# Tuning a minibinder against a Hint domain protein

The target is a Hedgehog/Intein (Hint) domain-containing protein from Micromonospora.

Target sequence: MARMLIVDSFTVPRVGVVITGRPELADIREGDALWLNQGELRHRVSVRAVHHLCARFIDSRVALAGVNTSLVLDGVPEGTELPGLWLSSE

Starting binder sequence: GLVEAFKNVSISLKKGDLSVDLNPDGTLTFSYKGEENTVDLSEEERPYVDEDNLMVSVEAKNIDALFYIDKENKTIRVLFDDGTVVKLV

This is the structural model for those sequences.
């Protein structure tokens, strides 16, 4: 079970909605489907891409638990204020 | 690619202790907390480039950073390995 607090977000033209944070409990992978939790509402989103800070490491499609990373998300409802919300696998 | 999309592009922005210069020769220089780092973008592995956006991970001496550079709006966002995000305009 993975979760991630969204620290910041911004939209990059032609790339999509980018969020930053640090996965907890488990890794998050490109292609994962996640819940975006907004109060009592849950929206299904998916990870289109992982943007890693450190290219020297690793599978670039994996956001490692404990490591600050950016994700590109699909499915975020327009106008959602993302910072402070949680992503979760369950 | 980077050479063609960002050729002759110059962006210089500053906020607090962070300054970032994208130079027309394809180098990126940033100064953070008094340390200056220069990276040749032609030699970096890049997650994304198009005509308006450059995104590159930079491994400097004791700091890793992810840059999002928006050519049209002349803005830069930097995510540092401690989770700090800085927007320069």
């Amino acid at each position: 079970m993975a979760r991630m607090l969204i620290v910041d977000s911004f939209t990059v033209p032609r790339v999509g909605v980018v969020i930053t944070g640090r996965p907890e409990l488990a890794d998050i992978r490109e292609g994962d489907a996640l819940w975006l939790n907004q109060g009592e509402l849950r929206h299904r989103v998916s990870v289109r891409a992982v943007h890693h800070l450190c290219a020297r490491f690793i599978d670039s499609r994996v956001a490692l638990a404990g490591v600050n990373t950016s994700l590109v998300l699909d499915g975020v409802p327009e106008g959602t204020e993302l910072p402070g919300l949680w992503l979760s696998s369950e | 690619g980077l050479v063609e999309a960002f050729k002759n592009v110059s962006i210089s922005l500053k906020k607090g202790d962070l300054s970032v210069d994208l130079n027309p020769d394809g180098t990126l220089t940033f100064s953070y907390k008094g340390e200056e780092n220069t990276v040749d973008l032609s030699e970096e592995e890049r997650p994304y480039v198009d005509e308006d956006n450059l995104m590159v991970s930079v491994e400097a001496k004791n700091i890793d950073a992810l840059f999002y550079i928006d050519k049209e709006n002349k803005t830069i966002r930097v995510l540092f390995d401690d989770g700090t995000v800085v927007k320069l305009v």

Every structure and outcome here is a computational prediction, with nothing measured experimentally.

## Around target H51 to I58

Binder E45, in strand 5, has no steady target contact. Is E45->K positive, negative or null for predicted affinity?

Result: Positive, the prediction says. K45 grazes target I58, and binder Y68 gains contact with target V12, though such small changes hardly explain the benefit. This candidate becomes the incumbent, the best design so far and the base for further mutations.

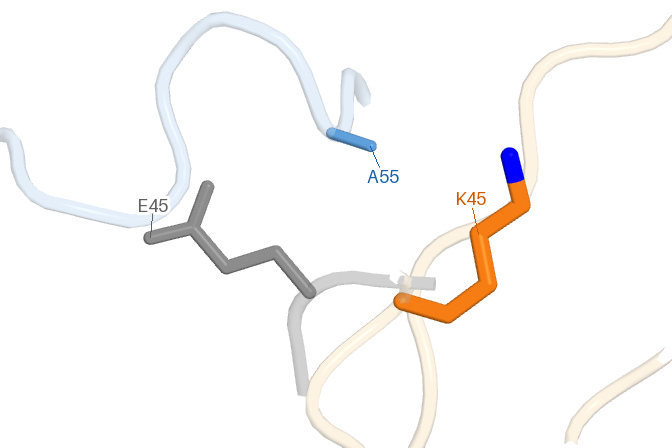
E45->K near target A55, with the old side chain gray, the new one orange and target residues blue. Dashes in these pictures mark polar contacts in a single prediction; only those that persist from model to model count as bonds in the text.

Binder M55 rests on target H51, binder E59 forms a salt bridge with target R56, and binder D64 lies against target L53 and C54. Is weaker binding to be expected from M55->L, E59->P and D64->N together?

Result: Yes, far weaker binding is predicted, so the incumbent stays. L55 shifts to target F10, P59 meets target A55, and N64 keeps its neighbors. Proline removes the salt bridge and may distort strand 6, but the mutations cannot be judged separately here.

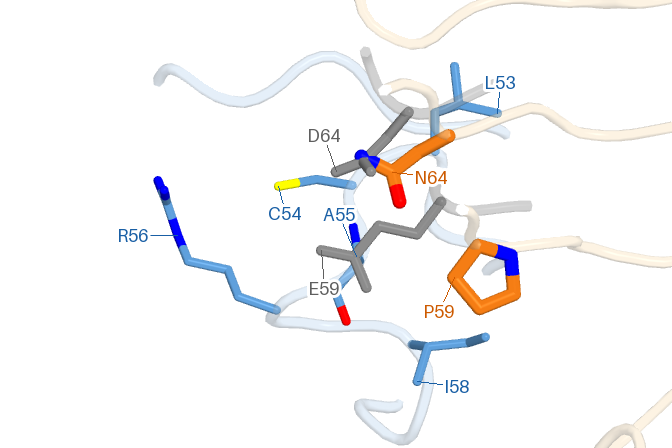
D64->N and E59->P beside target L53, C54, A55 and R56.

Binder V49 has no steady target partner, while binder E59 pairs with target R56. Does V49->A with E59->P disrupt association?

Result: Yes, predicted association weakens, and the candidate is dropped. A49 makes no lasting contact, P59 only brushes target A55, and binder S57 leaves target L53. Either the proline or lost valine bulk within the binder could be responsible.

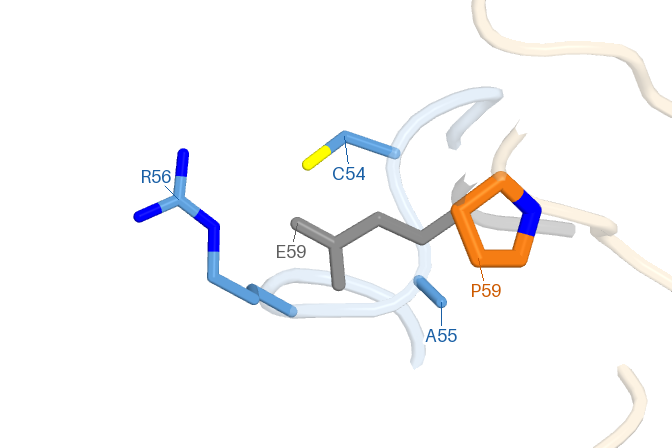
E59->P beside target C54, A55 and R56.

D64->N alone neutralizes the binder side chain lying against target L53 and C54. Better, worse or tie?

Result: A predicted tie, so D64 stays. The similarly sized asparagine keeps both contacts, suggesting that negative charge is dispensable here.

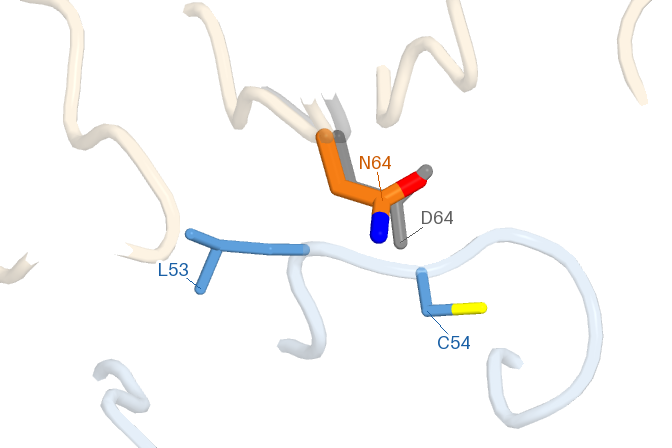
D64->N beside target L53 and C54.

## Strands 6 to 9 across the target face

Binder D64 touches target L53 and C54, binder L79 sits against target T20, L53 and T69, and binder D81 makes a backbone hydrogen bond to target N68. How would you rate D64->K, L79->K and D81->L together?

Result: Strongly negative for predicted affinity, and the incumbent stands. No reliable bound arrangement emerges, so new contacts cannot be read. Burying a charge where leucine sat is one plausible cost.

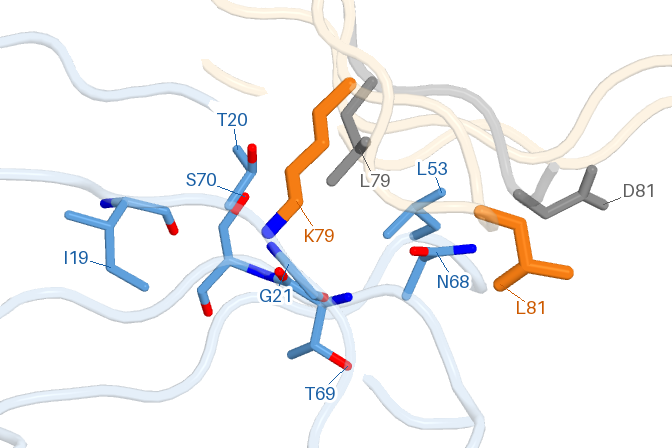
L79->K and D81->L, overlaid on the incumbent's pose, near target T20, L53, N68 and T69.

Binder loop residue E44 has no stable target contact, and binder M55 leans on target H51. Would you expect E44->Q with M55->L to bind less well?

Result: Yes, weaker binding is expected, and neither is kept. L55 still reaches target H51, but binder S57 loses target L53 and binder L79 loses target T69. Branched leucine may fit less well than flexible methionine, although the loop mutation could contribute.

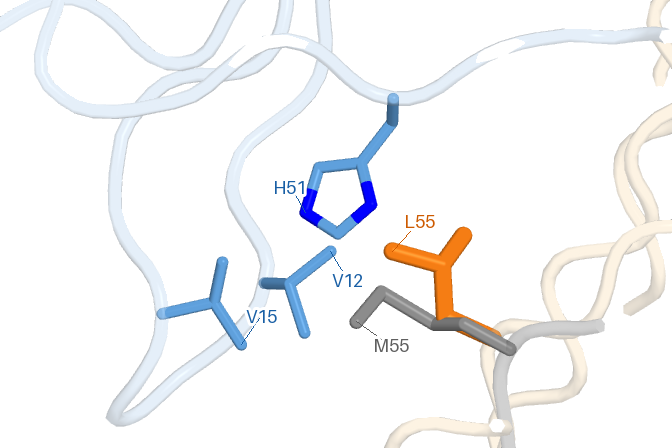
M55->L near target V12, V15 and H51.

Does D64->K alone, at the binder position touching target L53 and C54, disrupt association?

Result: Yes, modelled association is weaker, so D64 remains. K64 merely skims target L53, and binder Y68 loses target V12. Since asparagine is tolerated, the likely trouble is lysine's length or its positive charge near target R56.

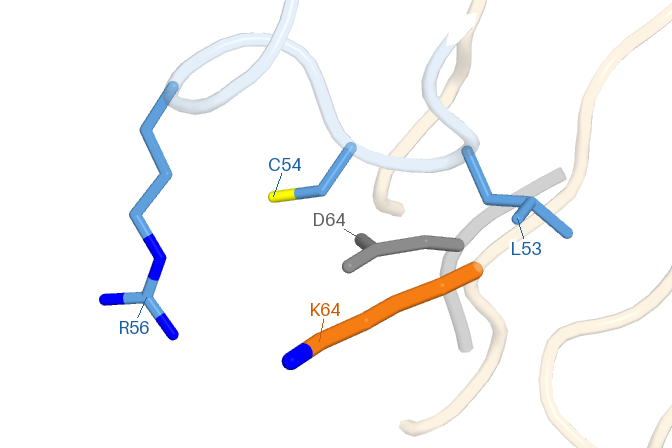
D64->K near target L53, C54 and R56.

Binder P47 lacks a steady partner, binder L79 contacts target T20, L53 and T69, and binder V85 touches target D8. Which tag suits P47->N, L79->F and V85->A together: better, worse or tie?

Result: Better in the prediction, making this the incumbent. N47 reaches target H51 and I58, F79 adds target G21 and N68 to leucine's contacts, and A85 retains target D8. The gain comes despite losses that include binder D52's salt bridge to target R14. The broad aromatic ring plausibly covers its patch more fully, though no mutation earns sole credit.

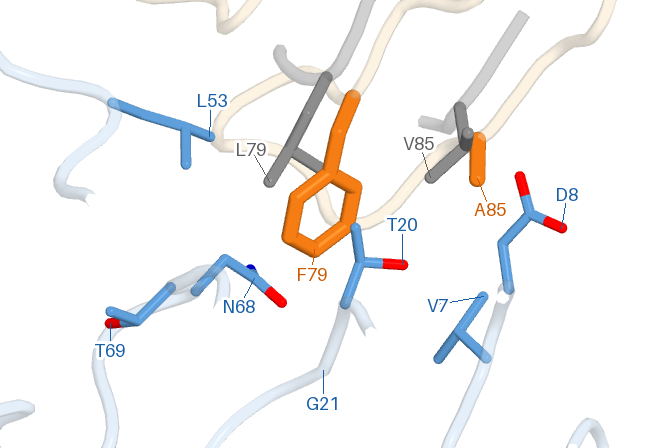
L79->F and V85->A near target D8, T20, G21, L53 and N68.

In this incumbent, binder D64 still meets target L53 and C54. Is D64->N now positive, negative or null?

Result: Null for predicted affinity, and it is not adopted. Both contacts persist, again suggesting that a compact shape matters more than negative charge.

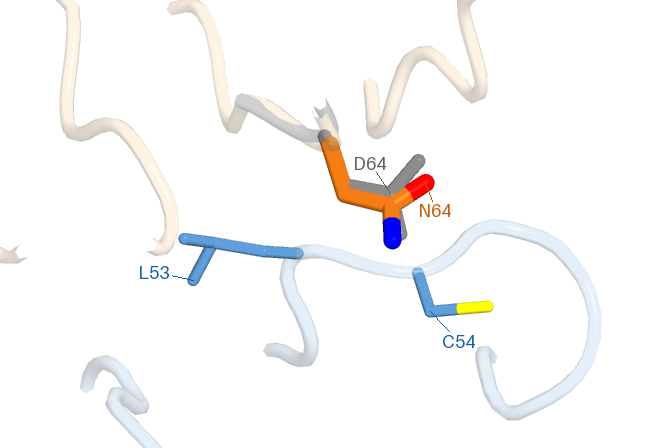
D64->N with target L53 and C54.

## Strand 5 and the interface rim

Binder K45 now lies against target I58, and binder Y48 against target V15. Is weaker binding to be expected from K45->F with Y48->A?

Result: Yes, weaker binding is predicted, and the incumbent holds. Neither new side chain engages the target steadily. Binder V49 takes up contact with target V15, but perhaps cannot replace a tyrosine ring.

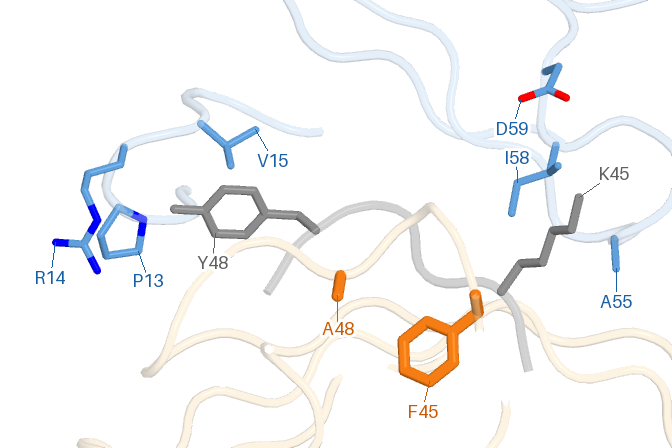
K45->F and Y48->A near target R14, V15 and I58.

Binder E35, in strand 4, makes no lasting target contact. Does E35->K disrupt association?

Result: No, association is predicted to improve, and K35 joins the incumbent. It has no steady partner either, although binder S57 regains target L53 and binder E59 settles against target R56. Direct contacts leave the gain unexplained; a longer-range charge effect is possible.

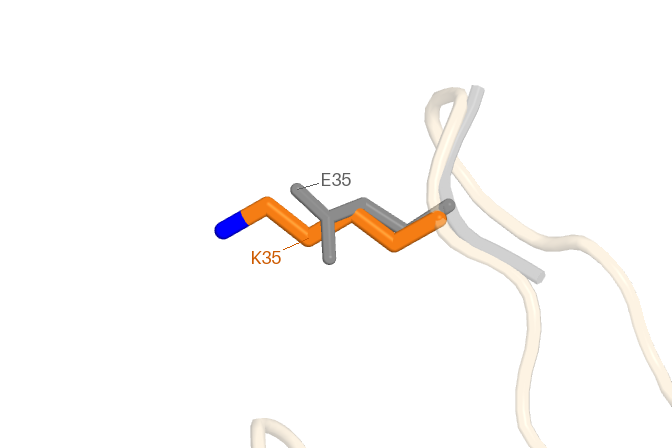
E35->K, with no target residue close enough to draw.

Binder R46 grazes target I58, binder E59 forms a salt bridge with target R56, and binder loop residue N62 has no steady partner. Are R46->I, E59->P and N62->H together better, worse or a tie?

Result: A computed tie, leaving the incumbent unchanged. I46 and H62 make no stable target contact, while P59 rests on target C54. Either the salt bridge matters little or the other mutations offset its loss.

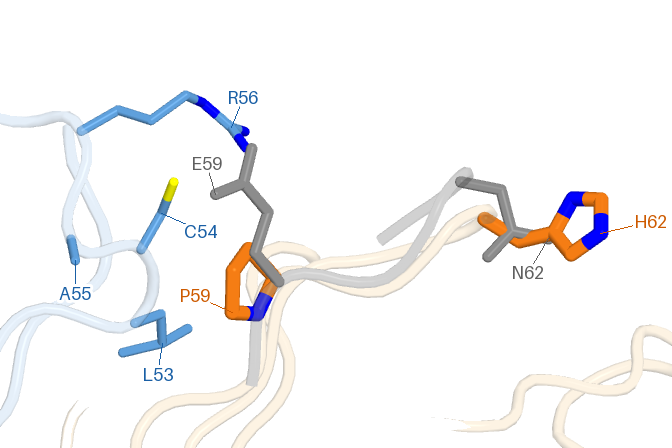
E59->P and N62->H near target L53, C54, A55 and R56.

Binder E44 brushes target A55, binder Y48 covers target V12 and V15, and binder E59 pairs with target R56. How would you rate E44->Q, Y48->S and E59->P together?

Result: Strongly negative for predicted affinity, so all are discarded. S48 only skims target V15 and H51, Q44 has no steady contact, and P59 meets target A55. Losing aromatic cover over the target valines is a likely cost, consistent with the Y48->A candidate.

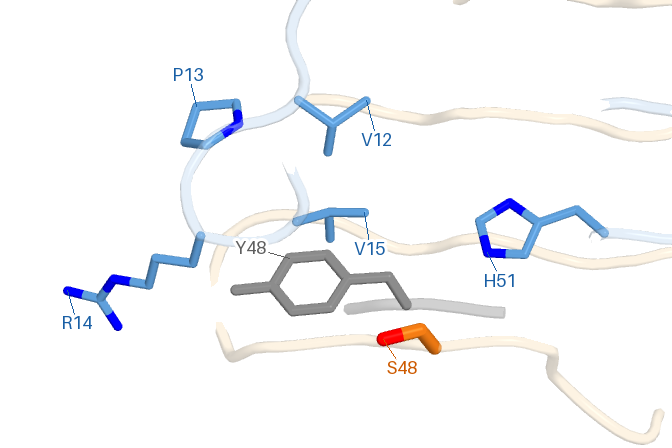
Y48->S near target V12, V15 and H51.

Binder R46 lightly touches target I58, and binder N47 rests on target H51. Would you expect R46->I with N47->H to bind less well?

Result: No, better binding is expected, and both enter the incumbent. H47 keeps target H51, while I46 has no steady partner. Binder F79 gains target V7, and binder E59 loses its salt bridge. Histidine's ring may fit its neighbor better, or isoleucine may stabilize the strand.

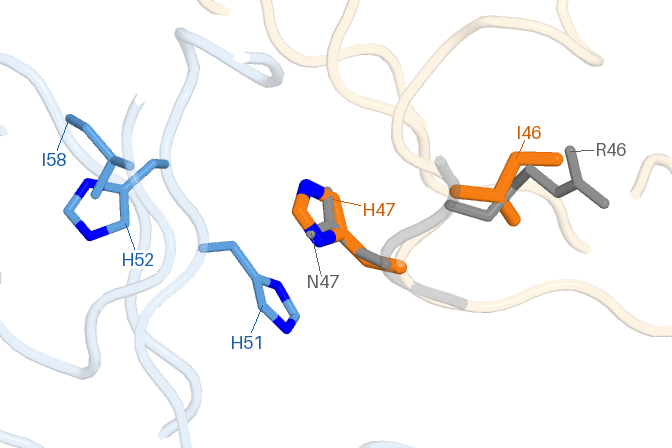
R46->I and N47->H near target H51, H52 and I58.

## The target loops at A55 and N68

Binder E59 now only grazes target C54 and A55. Does shortening it with E59->D disrupt association?

Result: No, predicted association is about the same, and E59 stays. D59 nestles against target A55 and binder N53 meets target P13, apparently adding little.

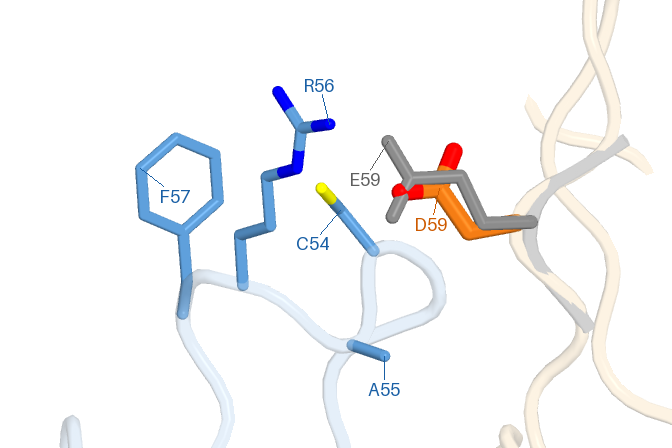
E59->D near target C54, A55, R56 and F57.

Binder H47 contacts target H51, binder F79 spans target V7, T20, G21, L53, N68 and T69, and binder D81 hydrogen-bonds to target N68. Are H47->L, F79->L and D81->A together better, worse or a tie?

Result: Far worse in the prediction, so the incumbent remains. L47 retains target H51 and A81 preserves the backbone hydrogen bond, but L79 gives up target V7, G21 and N68. The smaller footprint points toward the missing phenyl ring, without clearing the other mutations.

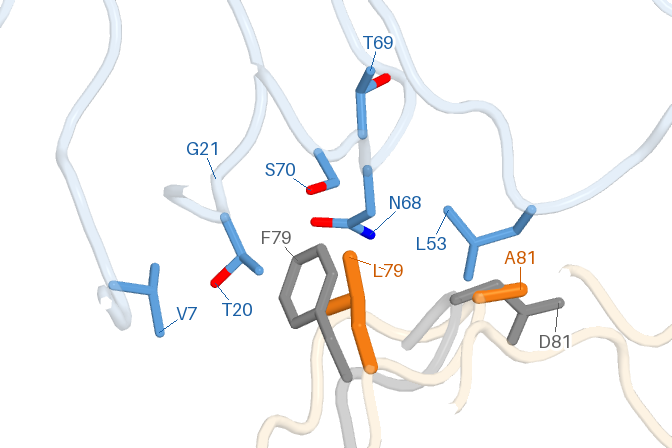
F79->L and D81->A near target V7, T20, G21, L53 and N68.

## The whole interface

The best design carries E35->K, E45->K, R46->I, P47->H, L79->F and V85->A. It is predicted to bind far better than the start, with a confidently modelled interface.

Final binder sequence: GLVEAFKNVSISLKKGDLSVDLNPDGTLTFSYKGKENTVDLSEEKIHYVDEDNLMVSVEAKNIDALFYIDKENKTIRVFFDDGTAVKLV

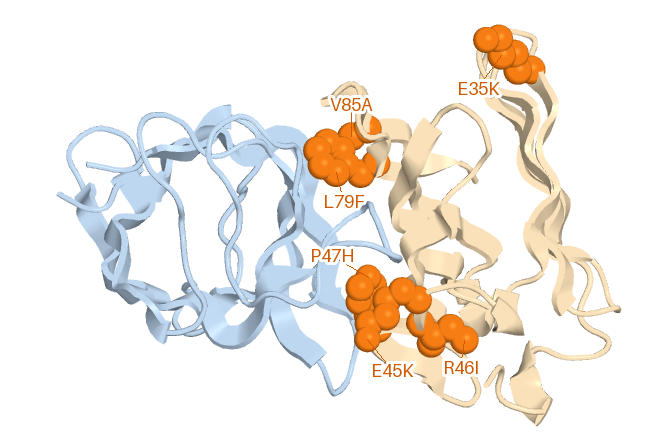
The final complex, with the target pale blue, the binder pale orange and side chains that differ from the start as orange spheres.

The predictions favor rings on the binder: F79 over the patch around target T20 and L53, Y48 over target V12 and V15, and H47 against target H51. Flexible binder M55, touching target F10, V18 and H51, also appears preferable to leucine. All these preferences come from combined mutations.

Unvaried binder residues complete the interface. Y68 covers target F10 and V12, N53 meets target V12, L66 touches target L53, S57 hydrogen-bonds to the backbone of target H52, and R77 forms a salt bridge with target D8.

Single mutations favor lysine over glutamate at binder positions 35 and 45, and compact aspartate or asparagine over lysine at 64. Binder position 59 accepts either acid, whereas proline there never appears in an improved candidate. More tentatively, the predictions favor keeping binder D81 beside target N68 and avoiding a small side chain at binder position 48 or a smaller or charged one at 79.